Designing a minibinder against a Claviceps decarboxylase domain

The target is an oxo-4-hydroxy-4-carboxy-5-ureidoimidazoline decarboxylase domain-containing protein from Claviceps, possibly a single domain of it. The site spans a helix bearing both hydrophobic and charged side chains, the loop that follows, and part of a helix near the C-terminus.

Target sequence: MIQRLPPIGELRSLPEAYQTETLDLLFEPSPAIHATLLPIILKASYSSYTDLIERCRVALFELAASSPMSRPSRTLLSIIGSHPRLGARQIDSALSKAEQANLAGEGEHFARMNREYEEKFPGLRFVIFVDGQSRPEILEVMQLRINRGDFTKEVVESLEAMCEIAMNRATLLS

Starting binder, 66 residues: MRSERNEIIISFARRKFGDDDVDSLSDEQLENMLEIFESLEKRTKRPKFRRKYRKYVREIREILGR

Computed backbone of the complex, before any changes:
Amino acid sequence: MIQRLPPIGELRSLPEAYQTETLDLLFEPSPAIHATLLPIILKASYSSYTDLIERCRVALFELAASSPMSRPSRTLLSIIGSHPRLGARQIDSALSKAEQANLAGEGEHFARMNREYEEKFPGLRFVIFVDGQSRPEILEVMQLRINRGDFTKEVVESLEAMCEIAMNRATLLS
Amino acid sequence: MRSERNEIIISFARRKFGDDDVDSLSDEQLENMLEIFESLEKRTKRPKFRRKYRKYVREIREILGR
């Protein structure tokens, strides 16, 4: 069954369950995402899902800016951690599974790199928008970001990847 | 809109961190905020948001002496 997003003009007036389902489709099922972004849906009438997601980007980046990087907010970490790990054998979301389709079945190298990343950046999970890159290209990016060792840059990269993923999903689900 | 006040970032921090964390606005936190808002300014596609975060970036740079 192909899910579609409700017309953007109707989203604000729909029951909350449809609004949270829309966030689950664009981002991931997460109470932290709901708490952070449901108010964004309710705040305004948007002309497009691109417009909504741009406002979501602002909310996510402002959350990060308000979080001391020595002690990041649980909400921020939960949002970033809602995305499945690259190369995971079990991916619950159909959209996440499709996005990672060409990475499936080679999980040992990704699993090692995910462990190295998460050890380097406690509380974070590696997030990247997979848009046709080869496995060596993605692994190289993972290694470069681990070597850079900059927690704040990783938060920025992860949130931007989530927004790019959401933009892509909005196109697919329209 | 231009803002002449150096207090935009302090007001943002108070709203988001609360009064107990105001003293935690070390140079390190301001540098982290600068990086985040510079990235937001660069990535946002709406001119109104870009102008807003350009002001945030200018104020942080002024506080940091840059």
């Amino acid at each position: 069954m192909i899910q579609r997003l409700p017309p953007i003009g109707e989203l604000r007036s729909l029951p909350e369950a449809y609004q949270t389902e829309t966030l689950d489709l664009l981002f991931e099922p997460s109470p932290a995402i709901h708490a952070t972004l449901l108010p964004i849906i309710l705040k305004a009438s948007y002309s497009s899902y691109t417009d909504l997601i741009e406002r979501c980007r602002v909310a996510l980046f402002e959350l990060a800016a308000s979080s001391p990087m020595s002690r990041p907010s649980r909400t921020l970490l939960s949002i970033i951690g809602s995305h499945p790990r690259l190369g995971a054998r079990q991916i619950d979301s159909a959209l996440s599974k499709a996005e990672q389709a060409n990475l499936a079945g080679e999980g040992e190298h990704f699993a090692r790199m995910n462990r190295e990343y998460e050890e380097k950046f406690p509380g974070l999970r590696f997030v990247i928008f997979v848009d046709g890159q080869s496995r060596p290209e993605i692994l190289e990016v993972m290694q470069l970001r681990i070597n850079r060792g900059d927690f704040t840059k990783e938060v920025v990269e992860s949130l931007e990847a989530m927004c790019e993923i959401a933009m892509n999903r909005a196109t697919l689900l329209s | 809109m231009r803002s002449e006040r150096n207090e935009i970032i302090i007001s943002f921090a108070r709203r988001k961190f609360g009064d107990d964390d105001v003293d935690s606005l070390s140079d390190e936190q301001l540098e982290n905020m600068l990086e985040i808002f510079e990235s937001l300014e660069k990535r946002t596609k709406r001119p109104k948001f870009r102008r807003k975060y350009r002001k945030y970036v200018r104020e942080i740079r002024e506080i940091l002496g840059r």

The binder has three helices and lays the second across target Val58, Phe61, Ala65 and Thr152. Every structure and every effect on binding here is a computed prediction, not a measurement. Each step mutates the parent sequence, the best design so far, and its mutations are carried forward only if the variant is predicted to do better.

1. Within the binder, the Leu40 to Tyr change is predicted to decrease affinity sharply. Leu40, in the second helix, rests against target Arg57, Val58 and Phe61. With tyrosine there is no reliable model of the complex, which suggests that this patch cannot accommodate a larger ring with a polar tip.

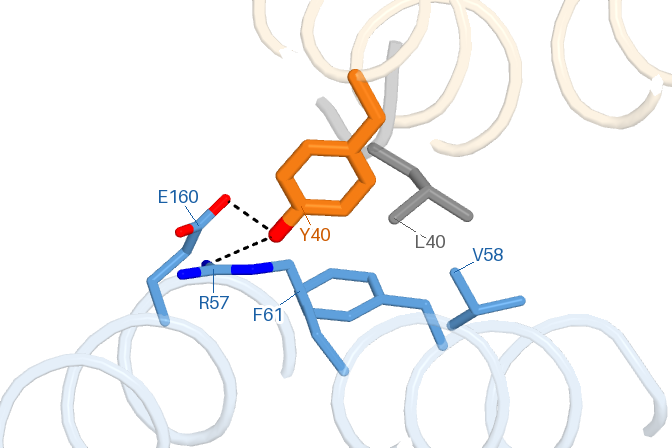
Leu40 to Tyr beside target Arg57, Val58, Phe61 and Glu160, with the old side chain gray, the new one orange and target residues blue. In every panel, a dashed line is a polar contact in that particular model; the description keeps to bonds found in a majority of the models.

2. Introduced together, Lys16 to Ala and Arg46 to Ser are a predicted improvement for binding, and both are kept. Lys16, in the first helix, lay against target Ser66, and loop residue Arg46 formed a salt bridge with target Asp51. Their small replacements only graze the target. Binder Ser39 now meets target Val156, and binder Arg43 trades its salt bridge to target Glu160 for contact with Phe61, while some packing on target Thr152 and Lys153 goes. The gain may come from this resettling, but neither mutation can be credited alone.

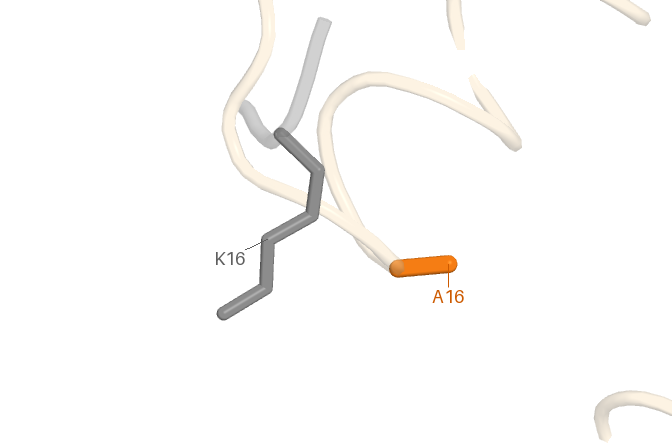
Lys16 to Ala, with no target residue near enough to draw.

3. There is reason to expect that Ala16 to Met, Glu35 to Gln, Ser46 to Ala and Tyr53 to Lys together make binding weaker. Gln35 loses the salt bridge to target Lys153. Lys53 gives up tyrosine's contact with target Val58 and pairs with target Glu62, which binder Lys52 releases. Met16 and Ala46 make no lasting contacts in return.

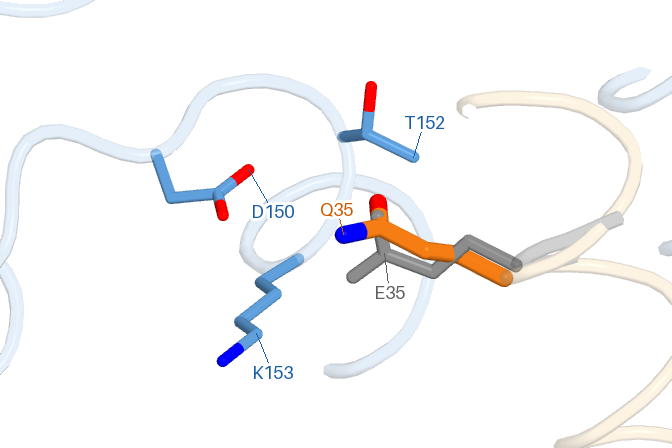
Glu35 to Gln beside target Asp150, Thr152 and Lys153.

4. For Met33 to Tyr with Lys52 to Arg, the computed consequence is that binding worsens greatly. Met33 sat against target Ala65 and Lys52 paired with target Glu62, but the variant cannot be placed with confidence. Since arginine preserves the charge, crowding by tyrosine is a plausible cause, though it is not tested alone.

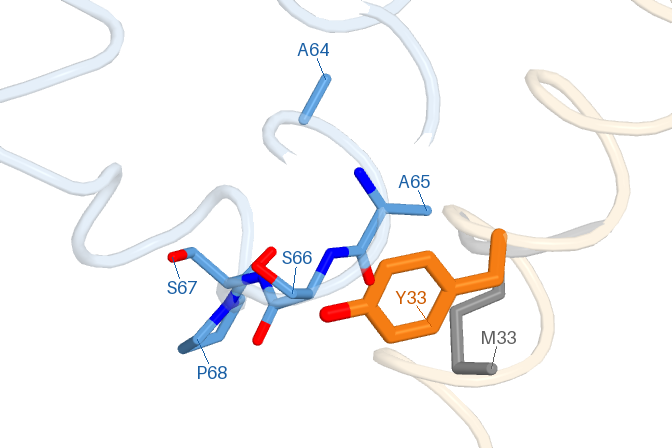
Met33 to Tyr beside target residues Ala64 through Pro68.

5. The Gln29 to Asn change is predicted to increase the binder's affinity, and it joins the parent sequence. Both amides touch target Pro68 from the second helix. With the shorter one, binder Phe12 gains target Ala65 and Ser66, and binder Ala16 also reaches Ser66, while binder Phe17 leaves Ala65. Shortening the side chain may let the first helix settle closer.

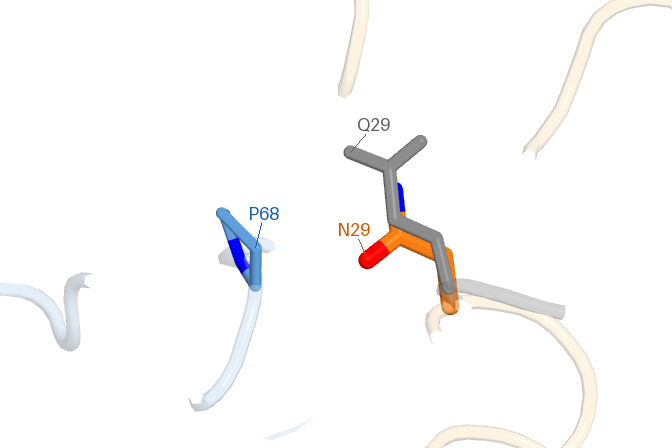
Gln29 to Asn beside target Pro68.

6. Introduced into this binder, Asn32 to Trp, Arg43 to Lys, Thr44 to Trp and Lys45 to Asp are a large predicted setback. Asn32 hydrogen-bonded to target Thr152, Arg43 paired with target Glu157 and Glu160, and both Thr44 and the Lys45 backbone hydrogen-bonded to target Glu54. No dependable binding position remains. The bulky rings, or an acid placed near target Glu54, could be responsible.

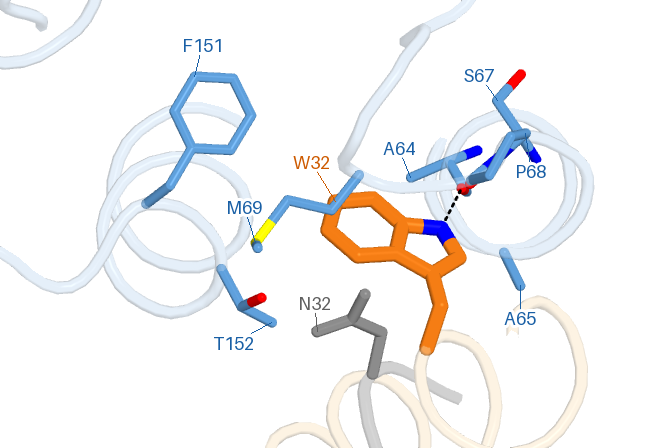
Asn32 to Trp among target Ala64, Pro68, Met69, Phe151 and Thr152.

7. There is reason to expect that Glu35 to Ile makes binding much weaker. Isoleucine still touches target Thr152 but loses both the packing and the salt bridge with target Lys153, and binder Phe12 slips off target Ser66. In line with step 3, the negative charge appears to matter here.

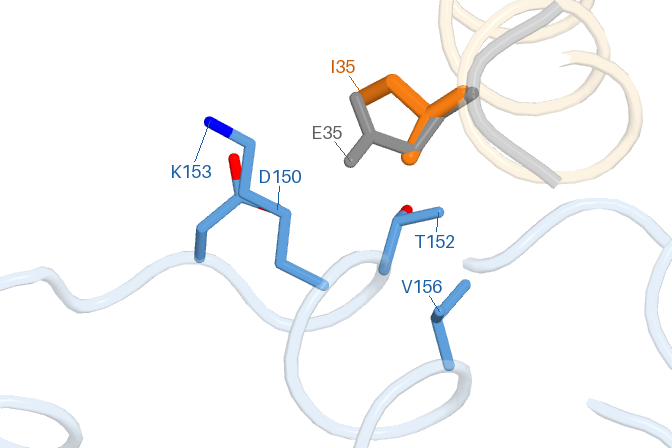
Glu35 to Ile beside target Asp150, Thr152, Lys153 and Val156.

8. With Asn32 to Ala, modelled binding worsens severely. Asn32 lay against target Met69 and Thr152 and hydrogen-bonded to the latter. Alanine cannot supply that bond, and the binder's placement becomes uncertain, suggesting that the compact amide is an anchor.

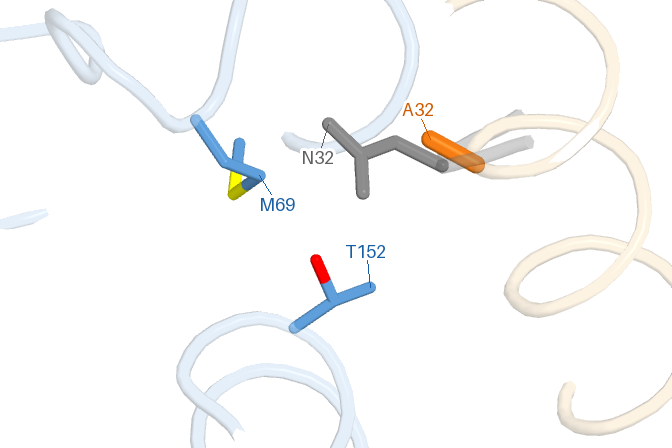
Asn32 to Ala beside target Met69 and Thr152.

9. Within the binder, the Glu7 to Lys and Ser39 to Ile changes greatly decrease predicted affinity. Position 7, in the first helix, has no stable target contact in either form. Ile39 touches target Val156 as serine did, but binder Phe12 and Ala16 lose their contacts around target Ala65 and Ser66. Bulk on the second helix may tilt the first away, although this pair cannot establish that.

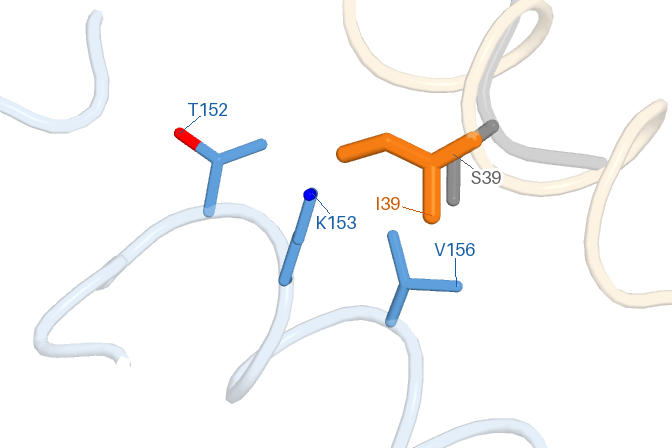
Ser39 to Ile beside target Thr152, Lys153 and Val156.

10. Introduced into this binder, Arg14 to Lys is predicted to be roughly neutral. Neither side chain engages the target from this first-helix position, and the charge is conserved. The parent sequence keeps Arg14.

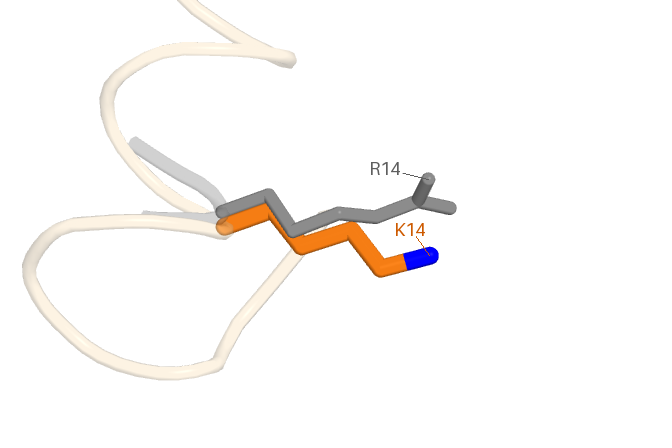
Arg14 to Lys, with no target residue within drawing range.

11. Asp20 to Met can be expected to make binding much weaker. Asp20 lies in the loop after the first helix and has no persistent target contact, yet the variant yields no trustworthy complex. The contacts do not explain this result.

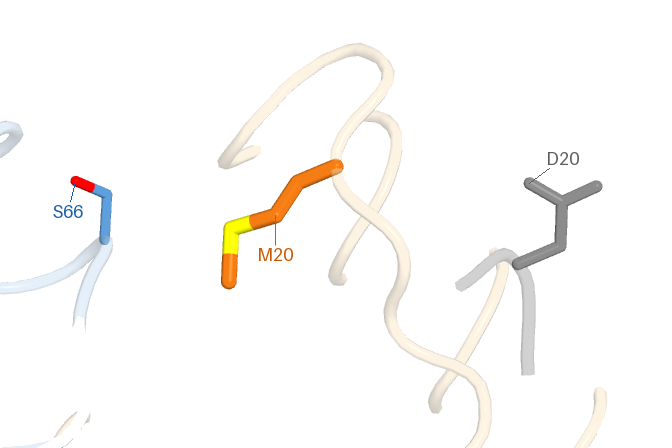
Asp20 to Met near target Ser66.

12. For Ser39 to Ile alone, the prediction is that binding worsens greatly. Isoleucine reaches target Thr152 and Lys153 as well as Val156, but the binder shifts. Its Met33 gains target Ala65, while its Phe12 and Ala16 lose the same contacts as in step 9. This mutation is enough to do the harm, apparently because a branched side chain gains local packing at the first helix's expense.

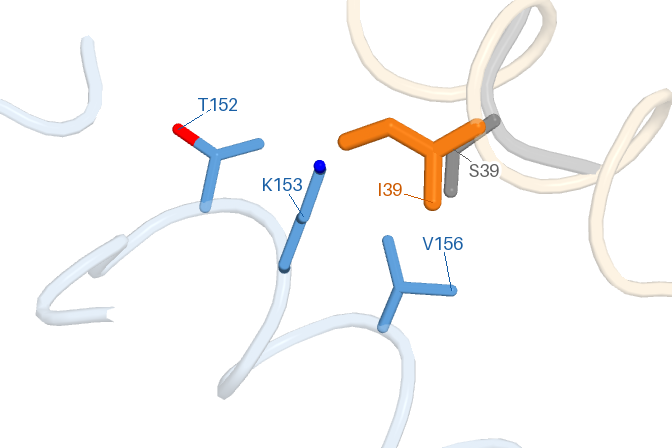
Ser39 to Ile as a single mutation, with target Thr152, Lys153 and Val156.

13. The Phe17 to Tyr and Ser46 to Thr changes increase computed affinity, and both are carried forward. Loop residue Tyr17 keeps target Ser66 and Ser67 and adds Pro68, although binder Phe12 leaves Ser66. Thr46, like serine, only brushes target Glu54. Aromatic rings often sit well against proline, which may explain the gain, but the mutations are not tested separately.

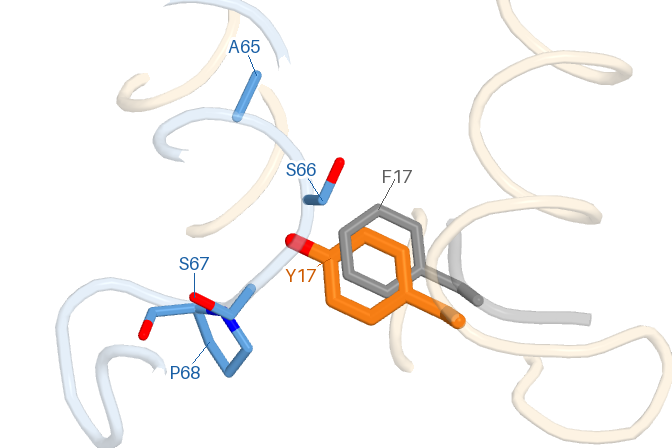
Phe17 to Tyr beside target Ala65, Ser66, Ser67 and Pro68.

14. Introduced into the third helix, Phe49 to Lys is a major setback for predicted binding. The ring covered target Arg55 and Val58, and the variant finds no convincing position. Lysine probably both removes hydrophobic cover and brings a positive charge too near the arginine.

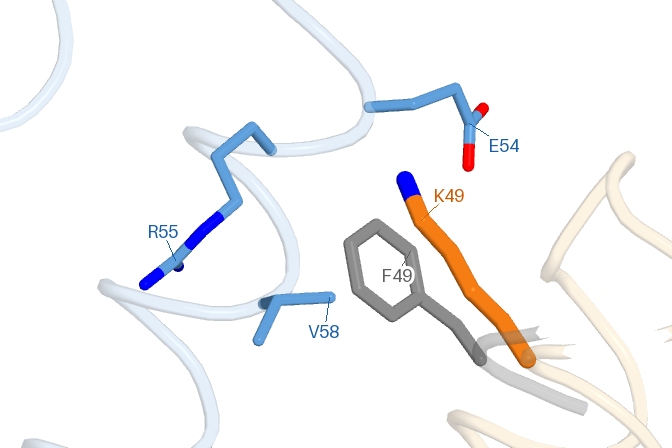
Phe49 to Lys beside target Glu54, Arg55 and Val58.

15. There is reason to expect that Asn32 to Ala with Lys52 to Asp makes binding far weaker. The pair removes the hydrogen-bond partner of target Thr152 and reverses the charge facing target Glu62, leaving the complex poorly defined. Ala32 alone was very damaging in step 8, so the cost of Asp52 is unknown.

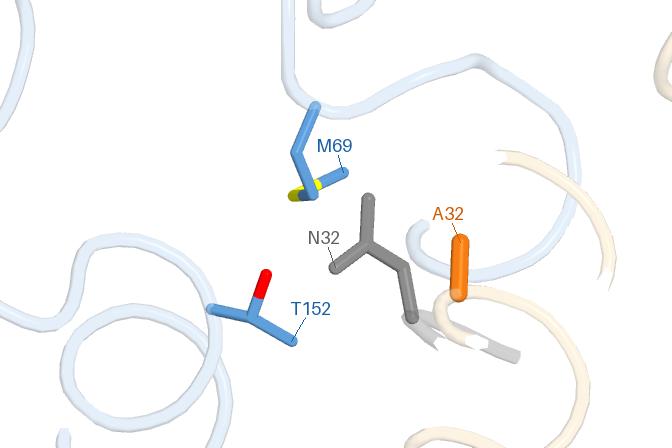
Asn32 to Ala with target Met69 and Thr152.

16. With Ala16 to Gln, Ile36 to Trp, Arg43 to Lys and Tyr53 to Lys, computed binding worsens sharply. Ile36 occupied the middle of the interface, among target Phe61, Ala64, Ala65, Thr152 and Val156. The other positions touched target Ser66, Val58 and several glutamates. No reliable arrangement emerges. Tryptophan may overfill the central space, but any of the four could contribute.

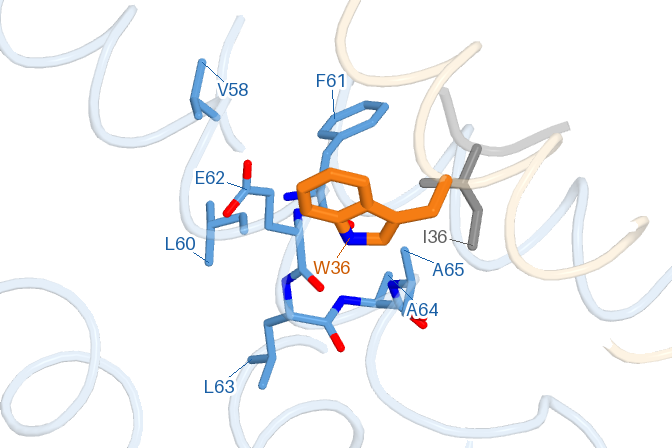
Ile36 to Trp beside target Val58, Phe61, Glu62, Ala64 and Ala65.

17. Within the binder, Tyr17 to Gly, Asp20 to Met, Ser24 to Asp and Tyr53 to Gln together increase predicted affinity, and all are kept. Gly17 makes little contact, and Met20 takes over the ring's place against target Ser66, Ser67 and Pro68. Position 24, previously unengaged, now touches target Pro68 and forms a salt bridge with target Arg71. Binder Phe12 and Ala13 gain target Ser66. Gln53 loses tyrosine's hydrogen bond to target Glu62 and only skims Val58. Met20 fared badly alone in step 11, so its value seems to depend on context, perhaps on the room and flexibility that glycine provides.

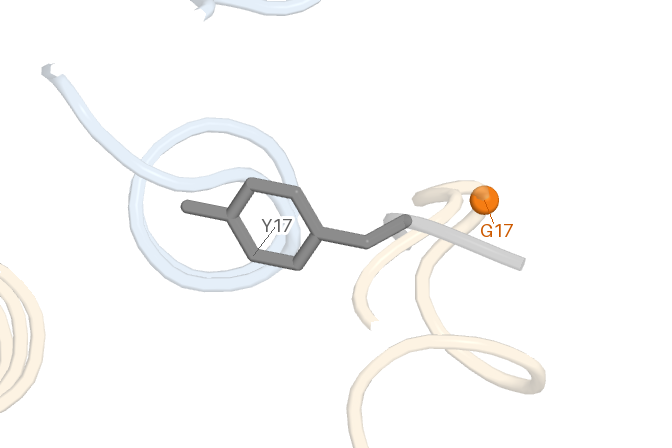
Tyr17 to Gly, with no target residue close enough to show.

Step 17 gives the best design overall, with a confidently modelled interface and far better predicted binding than the start. It carries Lys16 to Ala, Phe17 to Gly, Asp20 to Met, Ser24 to Asp, Gln29 to Asn, Arg46 to Thr and Tyr53 to Gln.

Final sequence: MRSERNEIIISFARRAGGDMDVDDLSDENLENMLEIFESLEKRTKTPKFRRKQRKYVREIREILGR

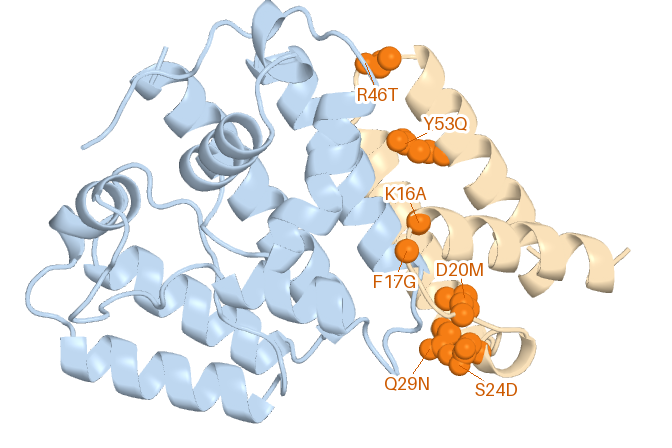
The final complex, with the target pale blue, the binder pale orange and side chains that differ from the start as orange spheres.

The predictions favor a hydrophobic core with moderately sized side chains at its centre: binder Ile36 and Leu40 around target Phe61, flanked by binder Phe12, Met33 and Phe37 at target Ala65 and binder Phe49 at target Arg55. Around it they favor matched polar partners: Asn32 for target Thr152, Glu35 for target Lys153 and, less directly tested, Lys52 for target Glu62.

Compact side chains suit binder positions 29 and 39, and possibly 16 and 46. The target loop from Ser66 to Arg71 appears to reward nonpolar cover with an acid alongside, supplied by binder Met20 and Asp24 in the company of Gly17. The predictions argue against added bulk at binder positions 39 and 40, removing the amide at 32 or the acid at 35, lysine at 49, and Met20 on its own. Large aromatics at 32, 33, 36 and 44 are also suspect, though they are tested only in combination.